Designing an antibody Fv against a PRC-barrel protein

The target was a PRC-barrel domain-containing protein from Pseudomonas boanensis, possibly a single domain of it. The site spanned strands and loops rich in acidic side chains, interspersed with arginines and hydrophobic residues.

The target sequence was: MARDYTDGRYKVYLGRTAGAPRVGRIDGDEFVRSDSNQLLYRLEGKDVYDMSGEHVGEIMDAGDFAMVVKRSPTSIDCILVFVPE

The starting Fv was: VH: DVQLQESGPSLVKPSQTLSLTCSVTGDSVTSNHWSWIRKFPGNRLEYMGYVTASEYTYYNPSLKSRISITRDTSKNQYYLDLNSVTTEDTATYYCANPFRGYWGQGTLVTVSA VL: DIVLTQSPATLSVTPGNSVSLSCRASQSVKEALHWYQQKSHESPRLLIKFASQLMSGIPSRFSGSGSGTDFTLSINSVETEDFGMYFCQQDQRKPYTFGGGTKLEIK

The two are predicted to dock like this:
């Protein structure tokens, strides 16, 4: 059962490191918005796209939070973290 | 340049399955969001559903028991199957990536006995 | 479902004049409202995404405004190639829906 991150409120952070900056929020819809209400990303099921339509990564549920990861031949990069409010 | 082209039958009998193919060039079918949208006689548009990069699918609830959207990465194609059609399914069918503004030319499918 | 109501259904204009087309949503779609043009025998052409973002290659005489429930597409100095159908579309909430369209025709 996959969690629907468009149904609820989440803080969104850039990366998974300590001190990762908060870039915005999810507030009950499929968009990630900045604190100034600028559209940053769009959620489509497990997938995250930027506002130009480029695929940013896939959502991986980590229990207490979620990670948006992008796979490459040499790494798996955590691009964003969603934390429930 | 990204191009989308619909193909499939132009005439389908009631109760049959309407099957359409979208051929994608200039982009990978695995890297984007790919939709089917139809336009009825009288200029009414309906967003039917989509398949995402990770193969997540969304179907309009009005169609969810009858619709399937799939893809074939080796052919760089994605597909629409619409089961149990009636004359009310007569429409021009478009494959599209509406987020980027890419649309096929459309294919008219008539459902008639 | 979110109903998008476009008005007027038909708008007759002399080339060179400016027009505004209305799209009203039955509930807020925030800024997730997009405008398409469709000419006879052509596929839809995305003009404006997210209420006001003009797509590359679209003439600057097209502009969009609004948020929430009331949206406007403006065409400054209509040209002969602008005649055709115009549709609004929302993707704020599933199911995604289209307006019924406005036909822009020569007066």
């Amino acid at each position: 059962m996959a969690r629907d991150y468009t149904d609820g409120r989440y803080k969104v952070y850039l990366g998974r490191t300590a001190g990762a900056p908060r870039v915005g929020r999810i507030d009950g819809d499929e968009f990630v918005r900045s604190d100034s209400n600028q559209l940053l990303y769009r959620l489509e099921g497990k997938d995250v796209y930027d506002m130009s339509g480029e695929h940013v990564g896939e959502i991986m549920d980590a229990g207490d939070f979620a990670m948006v990861v992008k796979r490459s031949p040499t790494s798996i990069d955590c691009i964003l973290v969603f934390v429930p409010e | 340049d990204v191009q989308l082209q619909e193909s499939g039958p132009s005439l389908v009998k009631p109760s049959q399955t309407l099957s359409l193919t979208c051929s994608v060039t200039g982009d990978s079918v695995t890297s984007n969001h790919w939709s089917w949208i139809r336009k009825f006689p009288g200029n009414r548009l309906e967003y039917m559903g989509y398949v995402t990069a990770s193969e997540y699918t969304y179907y309009n609830p009005s169609l969810k028991s009858r619709i399937s959207i799939t893809r074939d990465t080796s052919k760089n194609q994605y597909y629409l199957d619409l089961n149990s059609v009636t004359t009310e399914d007569t429409a021009t069918y478009y494959c599209a990536n509406p987020f980027r503004g890419y649309w096929g030319q459309g294919t008219l499918v008539t459902v008639s006995a | 479902d979110i109903v998008l109501t476009q008005s007027p259904a038909t708008l007759s204009v002399t080339p060179g004049n400016s027009v505004s087309l209305s799209c009203r949503a039955s509930q807020s779609v925030k800024e997730a409202l997009h405008w398409y043009q469709q000419k006879s025998h052509e596929s839809p052409r995305l003009l404006i995404k997210f209420a006001s973002q003009l797509m590359s290659g679209i003439p600057s005489r097209f502009s969009g405004s609004g948020s929430g429930t009331d949206f406007t597409l403006s065409i400054n100095s209509v040209e002969t190639e602008d005649f055709g159908m115009y549709f609004c579309q929302q993707d704020q909430r599933k199911p995604y829906t289209f307006g019924g369209g406005t036909k822009l025709e020569i007066k």

HC and LC mark the antibody's heavy and light chains, and numbering runs sequentially along each chain. All structures and binding effects described here were computed, and none was measured.

In the starting model, HC CDR1 and CDR2 lay against target Glu44, Asp47 and Tyr49, while CDR3 reached target Glu54. The LC covered a hydrophobic patch of target Phe31, Leu39 and Met51 and formed salt bridges nearby. Each round was compared with the parent sequence, meaning the best design so far.

Round 1 changed LC Phe50 to His and LC Lys94 to Ala, and predicted binding was greatly reduced. No reliable pose emerged. The CDR2 phenylalanine had rested on the hydrophobic patch, which a more polar histidine might suit poorly, while the lysine had only grazed target Glu30.

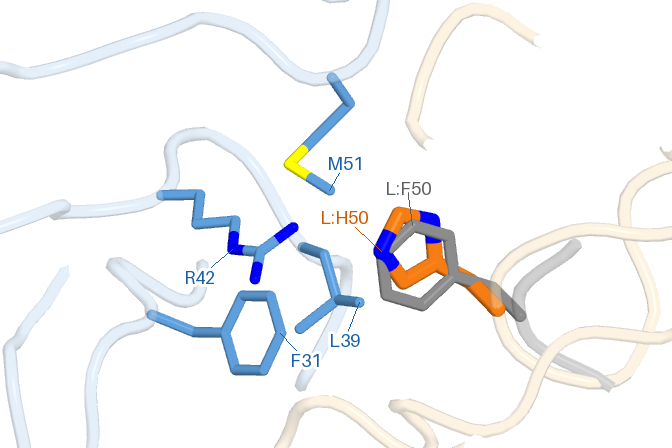
LC Phe50 to His is shown near target Phe31, Leu39, Arg42 and Met51, with the old side chain gray, the new one orange and target residues blue. Throughout, dashed lines are the polar contacts of just the one model drawn; the description keeps to bonds found in a majority of the models.

In round 2, HC Ser31 to His with LC Lys94 to Asn came out far behind in the prediction. The Fv could not be placed confidently. Both original residues had only brushed the target, so their contacts did not explain the result.

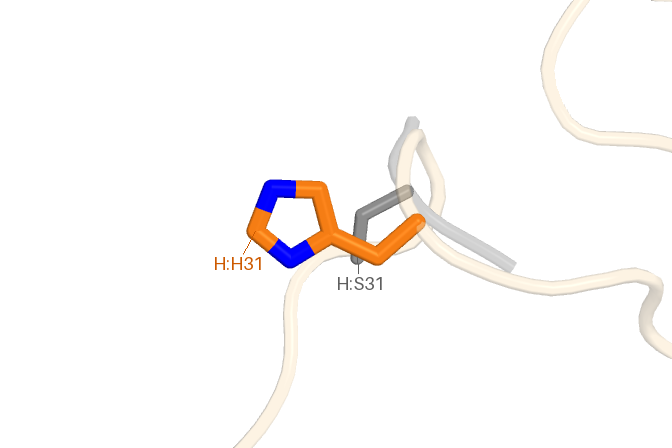
HC Ser31 to His is shown, with no target residue close enough to draw.

Round 3 tried HC Thr52 to Ser and HC Ser54 to Asp. The modelled interface deteriorated sharply, leaving the pose uncertain. Both CDR2 hydroxyls had hydrogen-bonded to target Asp47, and the serine also lay against target Glu58. An aspartate among these acids would probably be repelled.

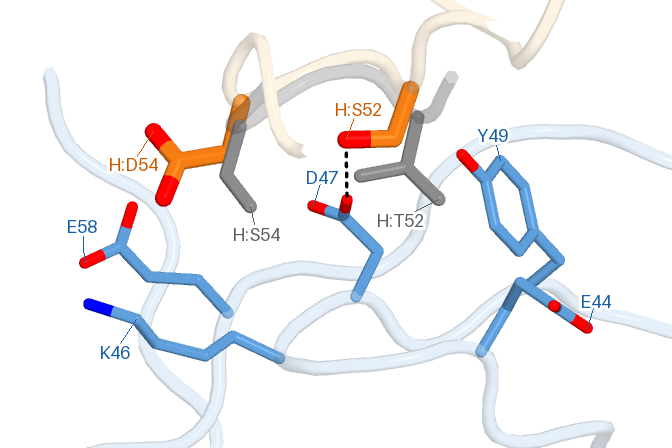
HC Thr52 to Ser and Ser54 to Asp appear near target Asp47, Tyr49 and Glu58.

HC Tyr50 to Phe and LC Gln92 to Lys, in round 4, were expected to hurt badly. The tyrosine had leaned on target Glu44, and the glutamine had hydrogen-bonded to target Asp29. Lysine might seem a natural partner for that acid, but without a dependable pose the cause stayed unclear.

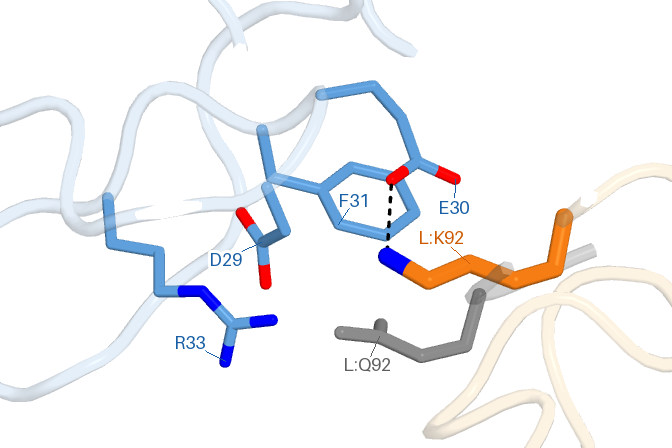
LC Gln92 to Lys appears with target Asp29, Glu30, Phe31 and Arg33.

Round 5 changed HC His33 to Gln and HC Ala53 to Val, and predicted binding was improved. The CDR1 glutamine still lay against target Glu44 and Tyr49 and added a hydrogen bond to the latter. The CDR2 valine kept a backbone hydrogen bond to that tyrosine and now packed against it as well as target His55. Elsewhere, LC Lys94 gained a salt bridge to target Glu44, while LC Lys49 lost its hydrogen bond to target Met51. A closer fit around the tyrosine plausibly helped, and both substitutions entered the parent sequence.

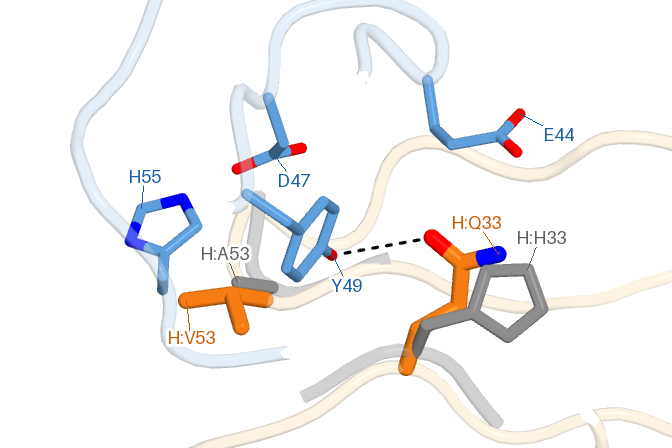
HC His33 to Gln and Ala53 to Val are drawn with target Glu44, Asp47, Tyr49 and His55.

In round 6, HC Tyr50 to Arg with LC Lys30 to Tyr came out behind in the prediction. The arginine replaced a hydrogen bond to target Glu44 with salt bridges to Glu30 and Glu44, but sat near the like charge of target Arg42. The LC substitution gave up a salt bridge to target Asp29, and HC Gln33 lost its hydrogen bond to target Tyr49. These costs apparently outweighed the gains.

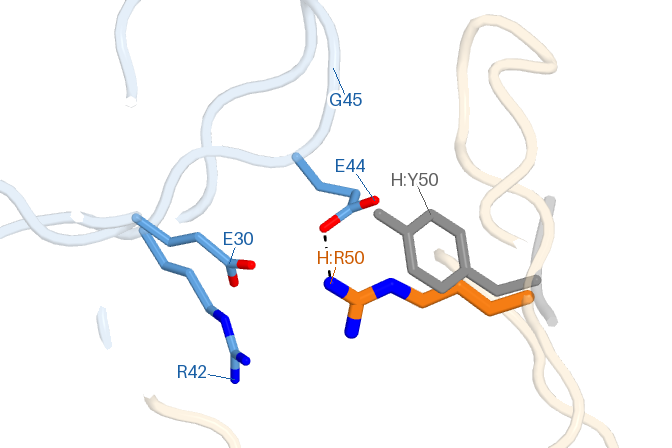
HC Tyr50 to Arg is shown among target Glu30, Arg42, Glu44 and Gly45.

Round 7 combined HC Gln33 to Glu with HC Phe99 to Ser, and predicted binding was reduced. The glutamate put negative charge beside target Glu44 and lacked the hydrogen bond to target Tyr49. In CDR3, the phenylalanine had covered target Arg42, Met51 and Gly53, whereas serine made no lasting contact. Either change could have been responsible.

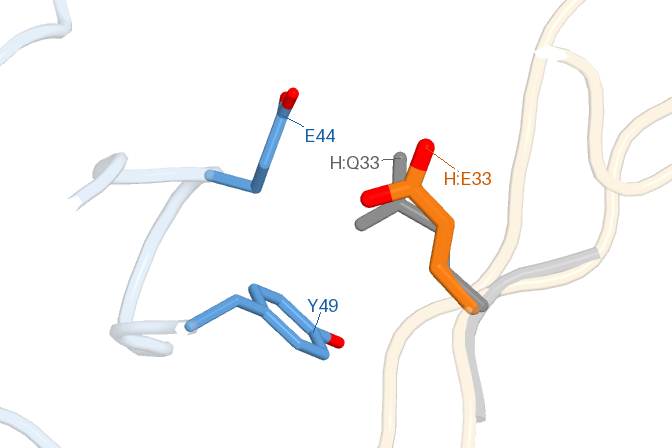
HC Gln33 to Glu appears beside target Glu44 and Tyr49.

With HC Arg100 to Leu and LC Tyr96 to Phe in round 8, the modelled interface deteriorated severely and no convincing pose remained. The arginine had paired with target Glu54 and hydrogen-bonded to the Gly53 backbone. The tyrosine had hydrogen-bonded to target Glu30, Arg42 and Glu44. Neither nonpolar side chain could supply those CDR3 interactions.

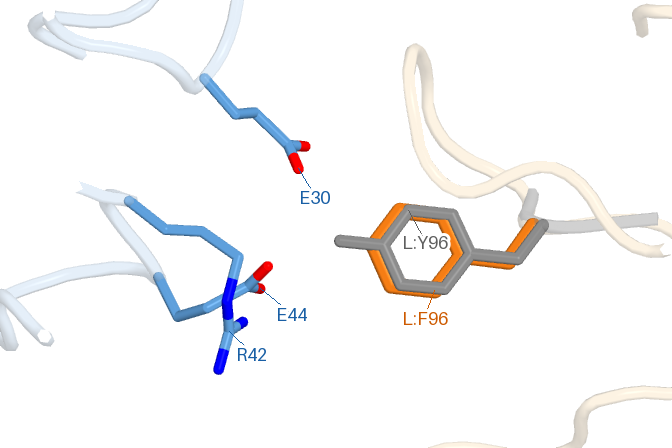
LC Tyr96 to Phe is drawn with target Glu30, Arg42 and Glu44.

Round 9 tried HC Arg100 to Tyr and LC Gln92 to Tyr, which came out far behind in the prediction, with an uncertain pose. The positive charge facing target Glu54 was again removed, and a bulky ring may have fitted poorly where glutamine had met target Asp29.

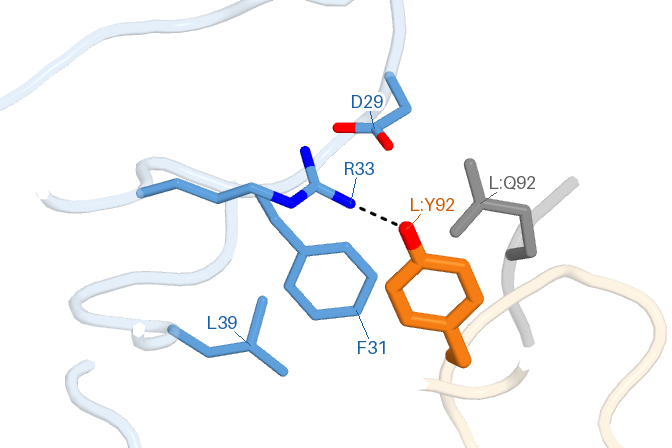
LC Gln92 to Tyr is shown near target Asp29, Phe31, Arg33 and Leu39.

HC Tyr50 to Glu and HC Tyr56 to Ala followed in round 10, and predicted binding was much reduced. These CDR2 rings had lain against target Glu44 and Gly45, respectively. No trustworthy pose was found, but lost packing and an acid facing an acid were plausible causes.

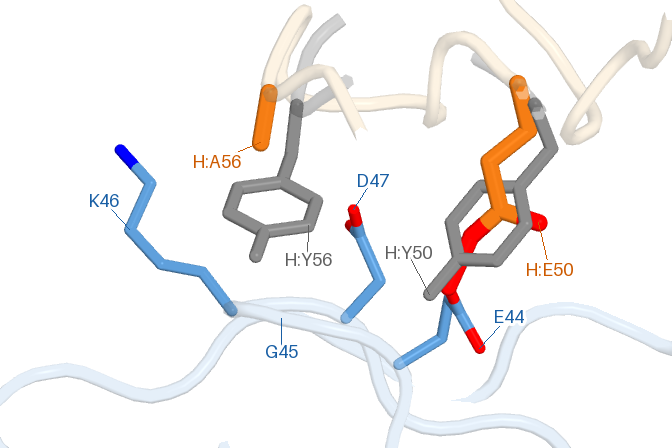
HC Tyr50 to Glu and Tyr56 to Ala appear with target Glu44, Gly45, Lys46 and Asp47.

Round 11 paired HC Thr52 to Ser with LC Asp91 to Ser, a combination expected to hurt greatly. The pose was unresolved. Serine could in principle keep the threonine's hydrogen bond to target Asp47, but could not replace the CDR3 aspartate's salt bridge to target Arg42.

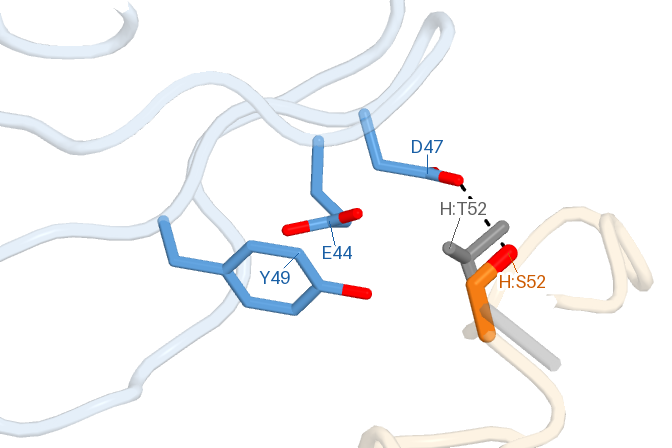
HC Thr52 to Ser is drawn beside target Glu44, Asp47 and Tyr49.

In round 12, after LC Ala32 to Lys and LC Tyr96 to Ser, the modelled interface deteriorated markedly, with no credible placement of the Fv. A long, charged side chain probably suited target Phe31 less than alanine had, and serine was likely too short to maintain the tyrosine's hydrogen bonds.

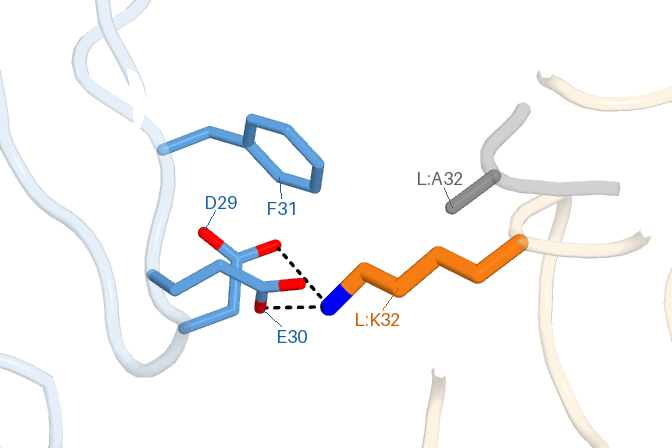
LC Ala32 to Lys appears near target Asp29, Glu30 and Phe31.

Round 13 changed LC Phe50 to Tyr and LC Gln92 to Leu, and predicted binding was essentially unchanged. Tyrosine covered the same hydrophobic patch as phenylalanine. Leucine gave up the hydrogen bond to target Asp29 but reached target Phe31, and its backbone bonded to that of target Glu30. Gains and losses may have balanced, and the parent sequence stayed as it was.

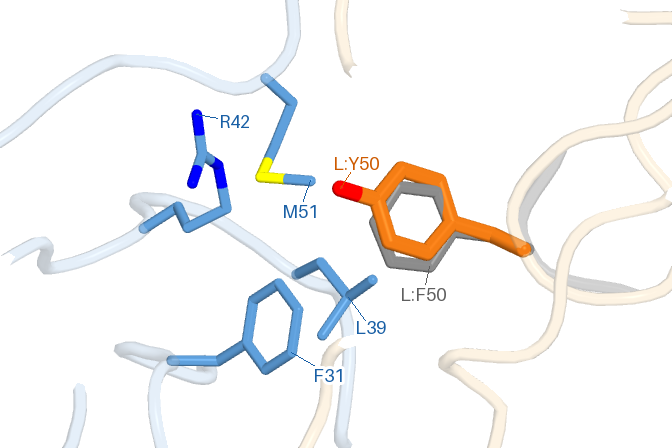
LC Phe50 to Tyr is shown with target Phe31, Leu39, Arg42 and Met51.

HC Gln33 to Lys and HC Val53 to Ala, in round 14, came out behind in the prediction. Lysine formed a salt bridge with target Glu44 but approached target Arg42. Target Tyr49 lost both the glutamine's hydrogen bond and the valine's packing, again suggesting that contact with this ring mattered.

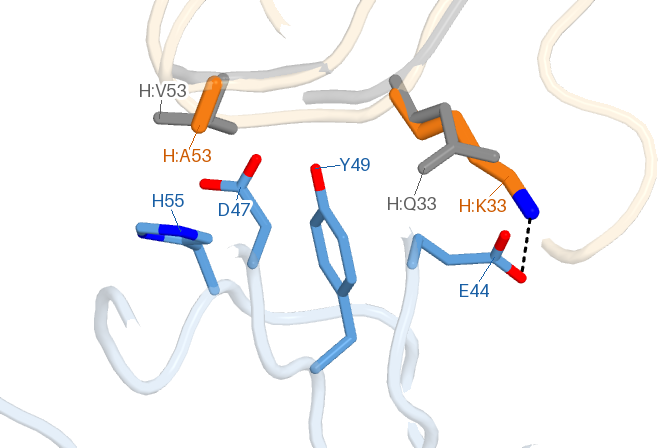
HC Gln33 to Lys and Val53 to Ala appear among target Glu44, Asp47, Tyr49 and His55.

Round 15 combined LC Ala32 to Val with LC Gln92 to Leu, and the modelled interface improved. The CDR1 valine kept alanine's contact with target Phe31, and the CDR3 leucine joined it there, giving up the hydrogen bond to target Asp29. LC Arg93 gained a hydrogen bond to the backbone of target Gly28, as it also had in round 13. More nonpolar surface around the phenylalanine was a likely benefit, and both substitutions were carried forward.

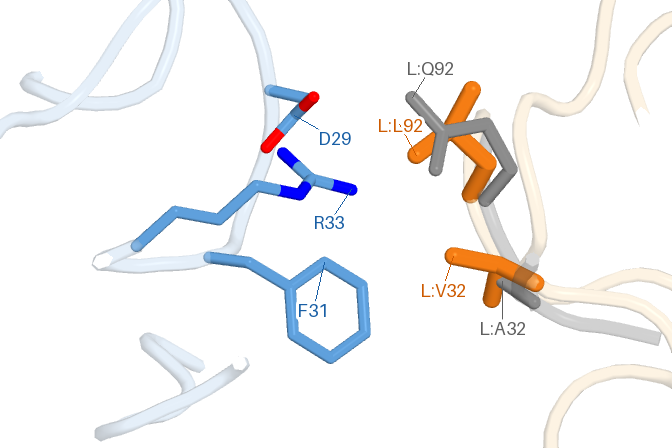
LC Ala32 to Val and Gln92 to Leu are drawn with target Asp29, Phe31 and Arg33.

In round 16, LC Glu31 to Trp and LC Lys94 to Asn strongly reduced predicted binding and left no reliable pose. The glutamate had formed a salt bridge with target Arg33, as had the lysine with target Glu44. Losing these charge pairs was a likely explanation.

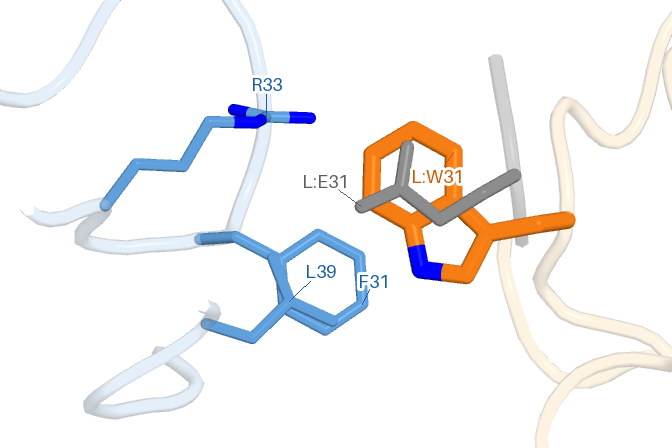
LC Glu31 to Trp is shown beside target Phe31, Arg33 and Leu39.

Round 17 tried HC Gln33 to Ser and HC Gly101 to Asn, which came out ahead in the prediction. Serine packed less than glutamine but hydrogen-bonded to target Glu44 as well as Tyr49. HC Asn32 gained a hydrogen bond to the target Gly53 backbone as HC Arg100 lost its own, and target Glu44 lost its hydrogen bond to HC Tyr50 and salt bridge to LC Lys94. HC position 101 made no persistent contact before or after, though an indirect contribution remained possible. Both substitutions joined the parent sequence.

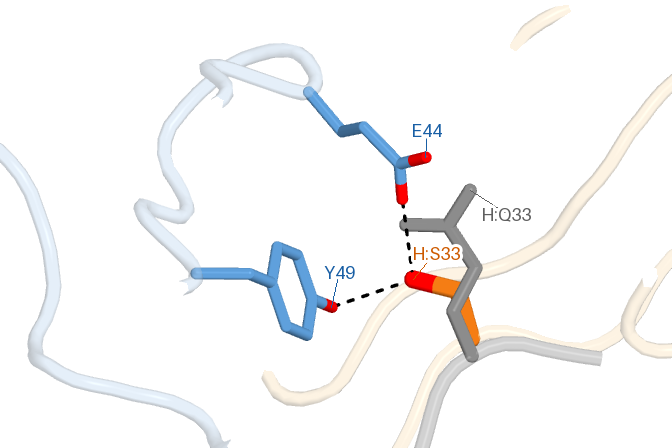
HC Gln33 to Ser appears with target Glu44 and Tyr49.

LC Lys30 to Leu and LC Asp91 to Ser, in round 18, were expected to hurt severely. The salt bridges to target Asp29 and Arg42 disappeared, along with a hydrogen bond to the target Asp27 backbone, and both new side chains only skimmed the surface. LC Leu92 also lost contact with target Phe31, suggesting that the charge pairs had supported nearby packing.

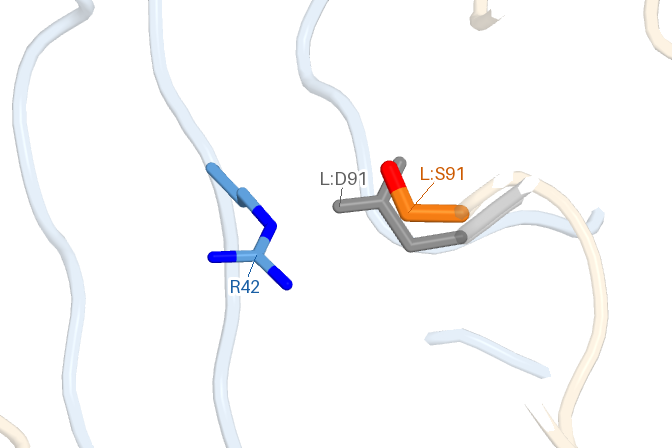
LC Asp91 to Ser is drawn beside target Arg42.

The best design overall came from round 17 and stood far ahead of the start in predicted binding. It carried HC Ser33, Val53 and Asn101, with LC Val32 and Leu92.

Its sequence was: VH: DVQLQESGPSLVKPSQTLSLTCSVTGDSVTSNSWSWIRKFPGNRLEYMGYVTVSEYTYYNPSLKSRISITRDTSKNQYYLDLNSVTTEDTATYYCANPFRNYWGQGTLVTVSA VL: DIVLTQSPATLSVTPGNSVSLSCRASQSVKEVLHWYQQKSHESPRLLIKFASQLMSGIPSRFSGSGSGTDFTLSINSVETEDFGMYFCQQDLRKPYTFGGGTKLEIK

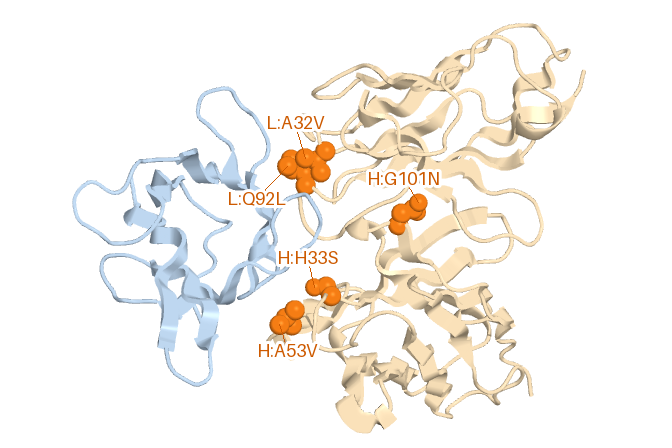
The whole final complex shows the target in pale blue and the binder in pale orange, with side chains that differ from the start as orange spheres.

Because substitutions came in pairs, preferences at single positions remained inferences. On the HC, the predictions favored a neutral side chain at 33 able to hydrogen-bond to target Tyr49, with valine at 53 against the same ring. They also favored keeping HC Thr52 and Ser54 at target Asp47, aromatic rings at HC 50, 56 and 99, and HC Arg100 opposite target Glu54.

On the LC, they favored aliphatic side chains at 32 and 92 around target Phe31, phenylalanine or perhaps tyrosine at 50, and a hydrogen-bonding tyrosine at 96. LC Lys30, Glu31 and Asp91 supplied the opposite charges for target Asp29, Arg33 and Arg42. The changes to avoid, by these predictions, were removing those charge pairs, putting polar or charged groups on the hydrophobic patch, adding acids beside target Glu44 or Asp47, and reaching for target Glu44 with a positive charge that also approached target Arg42.